Designing a minibinder against an Asp23/Gls24 family protein

An exposed strand edge beside a hydrophobic patch poses two chemical problems at once: its backbone needs hydrogen-bond partners, while the neighboring side chains need a nonpolar cover of matching shape. The target, an Asp23/Gls24 family envelope stress response protein from Eubacteriales, presented such a site. All structures and binding changes described here were computed, not measured.

Target sequence: MSFANNNGIVQISDDVLVAIVQTATMEIDGVYSINSNLASEIIGRFGKKTAFKGINIFNEENKLIININLSIKQNYKILEVCENVQNKVKTAIENMTGLDIDKININVVSIELDKNKNLDKKED

Starting binder sequence: SSPLEEMERKVEEIVEEEGDEEEIEEILEFVQLILEQMEEIENSPNPWGITFSPKLKKFFLRILRLLKKYLN

The 72-residue binder had three helices and a short strand. The backbone of its residues 49 to 53 paired with the target strand from Ile106 to Val108, while its helices covered target Ile78, Leu79, Ile111 and Leu113. Each variant was made from, and compared with, the best design so far, called the baseline.

1. Consider proline 3 to arginine with glutamine 37 to valine: predicted affinity was greatly lowered. Binder Pro3 had rested against target Glu112, and Gln37 had packed against target Ile78 while hydrogen-bonding to its backbone. A valine side chain cannot make that bond, but the variant had no reliable modelled position, so neither replacement could be singled out.

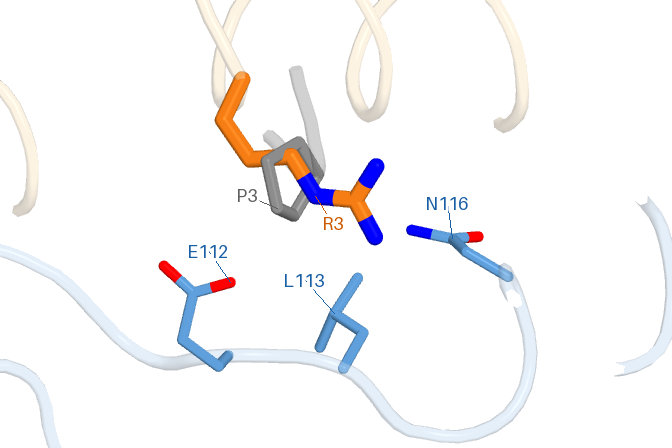
Proline 3 (gray) to arginine (orange), overlaid on the earlier pose, with target Glu112, Leu113 and Asn116 in blue. Dashes in these pictures mark polar contacts in a single prediction; the text follows the consensus of the predictions, so the two can differ.

2. When methionine 7 to arginine, isoleucine 50 to methionine and phenylalanine 52 to isoleucine were applied, modelled binding weakened sharply. The binder shifted, and its Arg7 only grazed target Leu113, where methionine had packed. Met50 reached beyond target Cys82 to Leu79, Glu83 and Gln86, whereas Ile52 kept target Val108 but lost Ile78. The new contacts apparently did not repay the lost nonpolar packing.

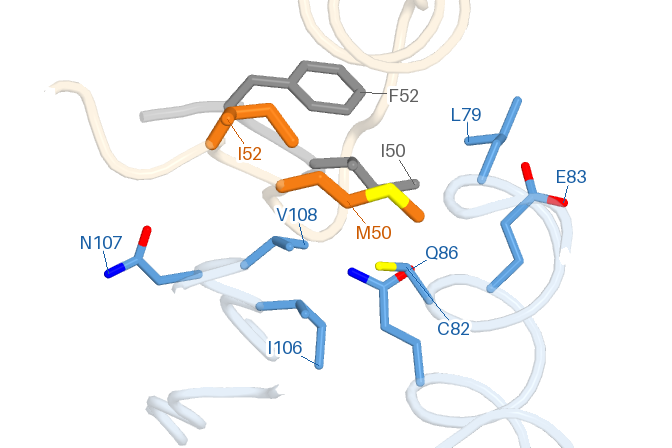
Isoleucine 50 to methionine and phenylalanine 52 to isoleucine, with target Leu79, Cys82, Gln86 and Val108.

3. If the binder carried glutamate 6 to leucine, isoleucine 50 to phenylalanine and leucine 56 to threonine, predicted binding went far down. Binder Glu6 had no lasting contact, but Ile50 had touched target Cys82, and Leu56 target Val108, Ser110 and Ile111. Crowding at 50 or lost cover at 56 was plausible, though no dependable complex emerged to show either.

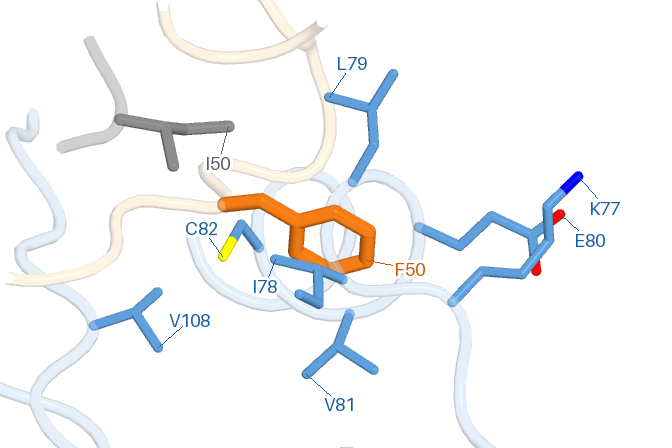
Isoleucine 50 to phenylalanine, overlaid on the earlier pose, with target Ile78, Leu79, Cys82 and Val108.

4. Under isoleucine 41 to leucine and tryptophan 48 to phenylalanine, computed affinity dropped steeply. Binder Ile41 had covered target Ile78 and Leu79, and the Trp48 backbone had bonded to target Gln86. Both replacements were conservative, yet the variant could not be placed with confidence, leaving the loss unexplained.

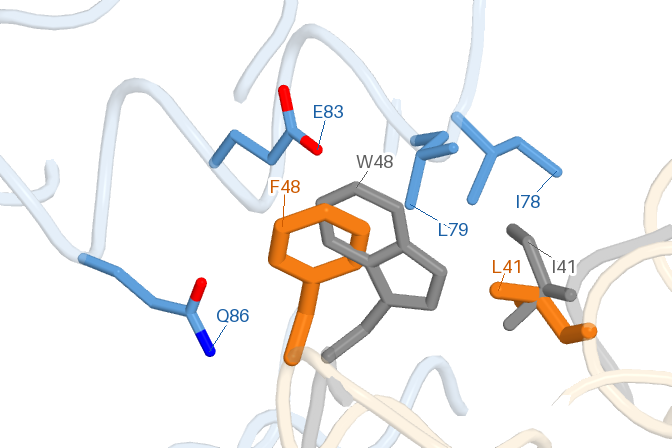
Isoleucine 41 to leucine and tryptophan 48 to phenylalanine, with target Ile78, Leu79, Glu83 and Gln86.

5. For the lysine 55 to arginine variant, predicted affinity stayed about level. The positive charge was conserved, and neither side chain steadily touched the target. The starting design remained the baseline.

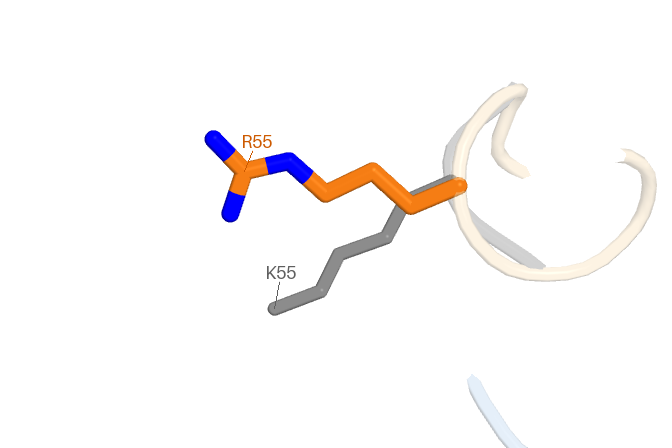
Lysine 55 to arginine, with no target residue near enough to draw.

6. Consider threonine 51 to methionine with phenylalanine 52 to tyrosine: modelled affinity was much reduced. Binder Met51 preserved the backbone pairing but traded a hydrogen bond to target Asn107 for packing. Phe52 had sat against target Ile78 and Val108, whereas Tyr52 merely brushed Asn107 and Val108. Binder Ser53 also lost its packing against target Val109.

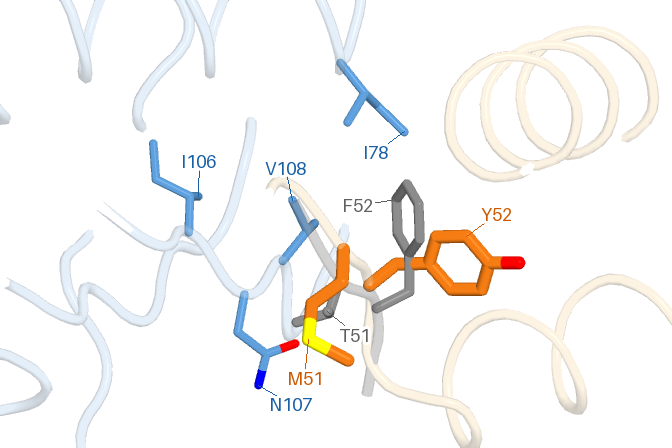
Threonine 51 to methionine and phenylalanine 52 to tyrosine, with target Ile78, Ile106, Asn107 and Val108.

7. When glutamate 6 to phenylalanine accompanied phenylalanine 52 to tyrosine, predicted binding again weakened greatly. Binder position 6 had no steady contact before or after, and Tyr52 lost the same packing as in variant 6. Although tyrosine was never tried alone, the repetition suggested that its hydroxyl suited this nonpolar spot poorly.

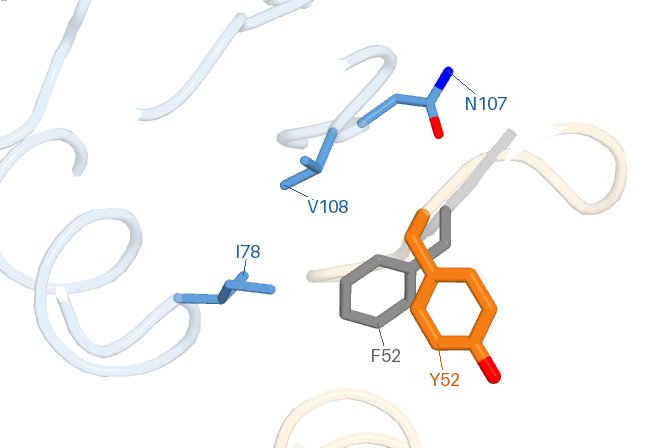
Phenylalanine 52 to tyrosine, with target Ile78, Asn107 and Val108.

8. If glutamine 37 to aspartate was applied, computed binding went down. Binder Asp37 and Glu40 gained salt bridges to target Lys77, but the hydrogen bond to the target Ile78 backbone disappeared. Glutamine's longer, neutral side chain probably served better, since charge pairs must compete with water.

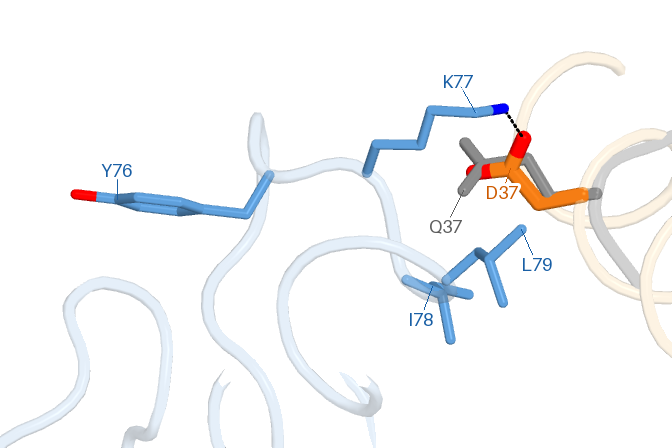
Glutamine 37 to aspartate, with target Tyr76, Lys77, Ile78 and Leu79.

9. For the proline 3 to glutamine variant, predicted affinity rose. Where proline had leaned on target Glu112, glutamine packed against target Leu113 and hydrogen-bonded to its backbone. That bond, unavailable to a proline side chain, probably helped anchor the first helix. This variant became the baseline.

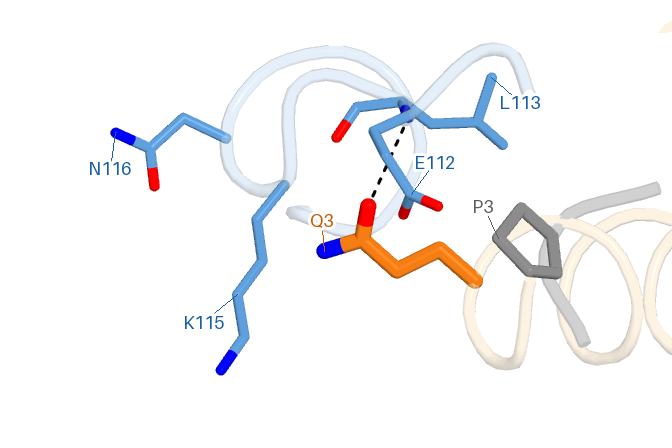
Proline 3 to glutamine, with target Glu112, Leu113, Lys115 and Asn116.

10. Consider glutamate 23 to aspartate with glutamine 37 to arginine: expected affinity was sharply lowered. Binder Glu23 had made no persistent contact, whereas Gln37 had bonded to target Ile78. Arginine may have lost that bond and been repelled by target Lys77, but no trustworthy pose was available to check.

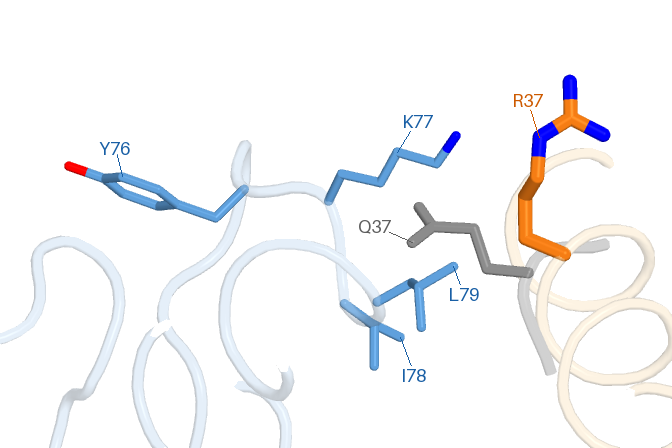
Glutamine 37 to arginine, overlaid on the earlier pose, with target Tyr76 through Leu79.

11. When serine 44 to asparagine was applied, modelled binding persisted essentially unchanged. Neither polar residue in this binder loop held on to the target, and the replacement was not kept.

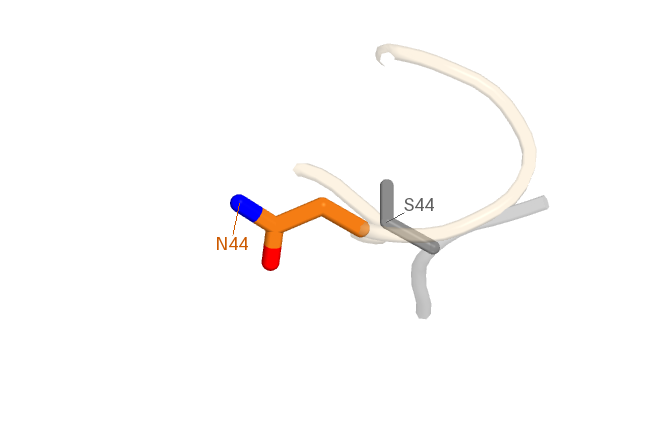
Serine 44 to asparagine, with no target residue near enough to draw.

12. If the binder carried methionine 7 to glutamine, predicted binding went down. Gln7 still met target Leu113, but binder Gln3 lost its hydrogen bond to that residue. A polar amide was probably a poorer neighbor for leucine than methionine had been.

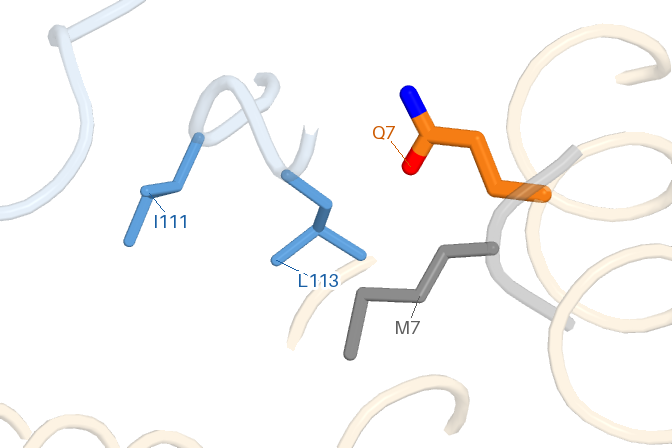
Methionine 7 to glutamine, the old binder overlaid on the new pose, with target Ile111 and Leu113.

13. Under tryptophan 48 to glutamine, computed affinity held roughly steady. The hydrogen bond to target Gln86 came from the binder's backbone and survived, suggesting that the large ring was dispensable. The baseline did not change.

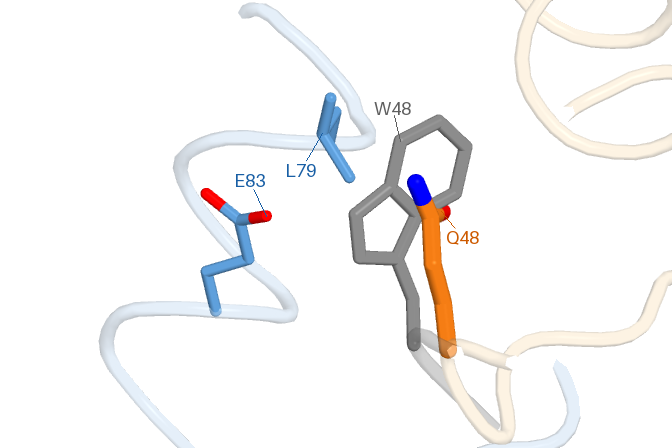
Tryptophan 48 to glutamine, with target Leu79 and Glu83.

14. For the variant combining methionine 7 to phenylalanine, isoleucine 41 to leucine and phenylalanine 52 to valine, predicted affinity fell. Binder Phe7 kept target Leu113 and added Leu119, and Leu41 retained target Ile78 and Leu79. The small Val52, however, lost target Ile78 and scarcely reached Val108. That gap was a plausible cause, though binder Phe30 also left target Ile111.

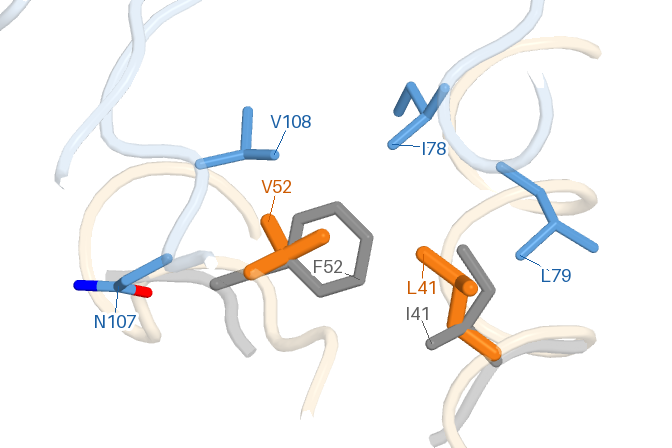
Isoleucine 41 to leucine and phenylalanine 52 to valine, with target Ile78, Leu79, Asn107 and Val108.

15. Consider glutamine 3 to serine with leucine 56 to tyrosine: modelled affinity was greatly lowered. Binder Gln3 had bonded to target Leu113, and Leu56 had lain along target Val108, Val109 and Ser110. Tyrosine may have been too bulky there, but without a credible pose this remained conjecture.

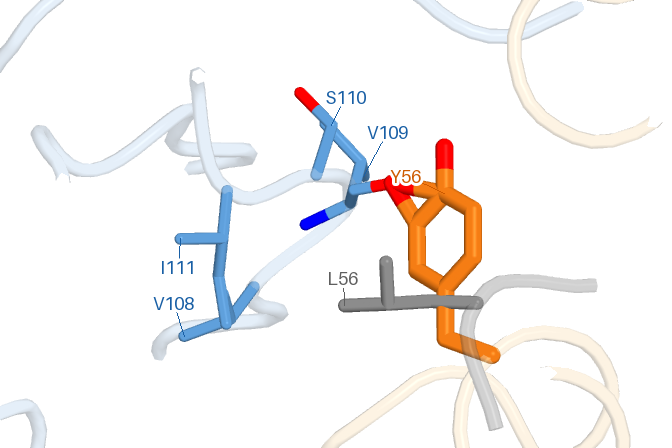
Leucine 56 to tyrosine, with target Val108 through Ile111.

16. When glutamine 3 to serine, glutamate 17 to asparagine and lysine 55 to arginine were applied, predicted binding strengthened. Binder Ser3 kept both the packing and the hydrogen bond with target Leu113, while positions 17 and 55 still made no steady contact, so the contacts did not explain the gain. All three entered the baseline, and the tolerance of serine pointed to tyrosine as the likelier problem in variant 15.

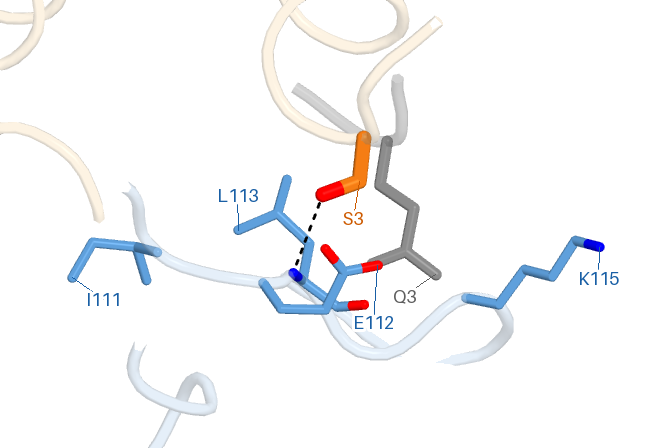
Glutamine 3 to serine, with target Ile111, Glu112, Leu113 and Lys115.

17. If glycine 49 to isoleucine was applied, computed binding stayed about flat. The bond to target Ile106 joined backbone to backbone and persisted despite the added side chain. Glycine was retained.

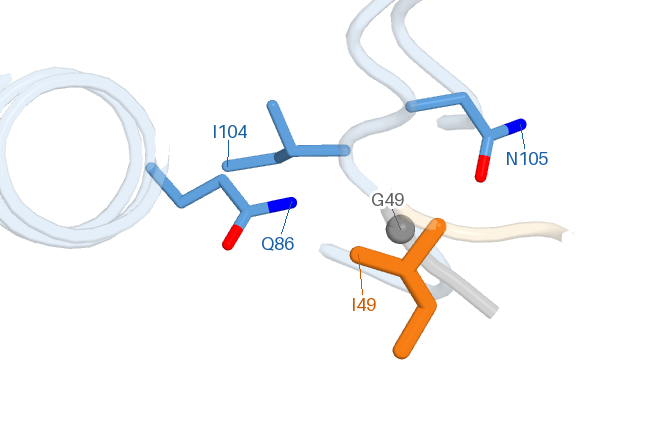
Glycine 49 to isoleucine, with target Gln86, Ile104 and Asn105.

18. Under tryptophan 48 to glutamine and leucine 67 to valine, predicted affinity went up. In this baseline, binder Trp48 only skimmed target Lys103 and Asn105, and Gln48 restored the backbone hydrogen bond to target Gln86. Binder position 67 had no regular contact either way. The restored bond may have helped, but glutamine alone had been neutral in variant 13, so neither replacement could take sole credit. Both were kept.

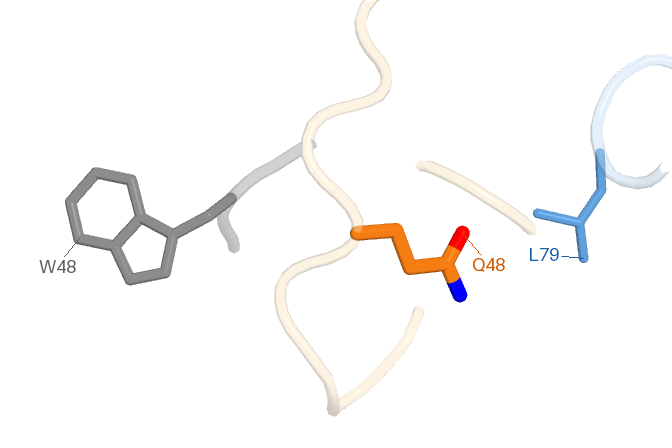
Tryptophan 48 to glutamine, the old binder overlaid on the new pose, with target Leu79.

Variant 18 was the best design overall, with a confidently modelled interface and far better predicted binding than the start. It differed from the start by Ser3, Asn17, Gln48, Arg55 and Val67.

Final binder sequence: SSSLEEMERKVEEIVENEGDEEEIEEILEFVQLILEQMEEIENSPNPQGITFSPRLKKFFLRILRLVKKYLN

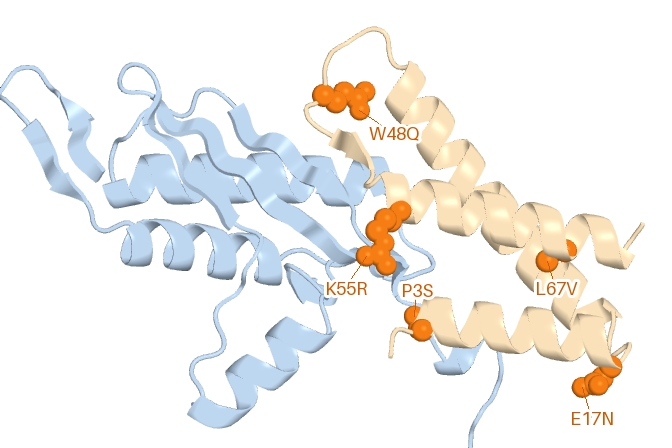
The final complex, with the target pale blue, the binder pale orange and the side chains changed from the start as orange spheres.

For this target, the predictions favored backbone pairing between binder residues 49 to 53 and the target strand, surrounded by closely fitted nonpolar side chains. These were Phe52 against target Ile78 and Val108, Ile50 against target Cys82, Ile41 against target Ile78 and Leu79, and Leu56 along the strand, with Met7, Phe30, Ile34 and Phe60 covering target Ile111 and Leu113 between them. The predictions also favored neutral polar side chains that reached target backbone: glutamine at binder position 37, and glutamine or serine at 3. Binder positions 44, 49 and 55 tolerated the replacements tried, and 48 accepted glutamine. The things to avoid appeared to be charge or valine at 37, a polar residue at 7, a smaller or hydroxyl-bearing residue at 52, and reshaped side chains at 41, 50 or 56, although only Asp37 and Gln7 among these were tested alone.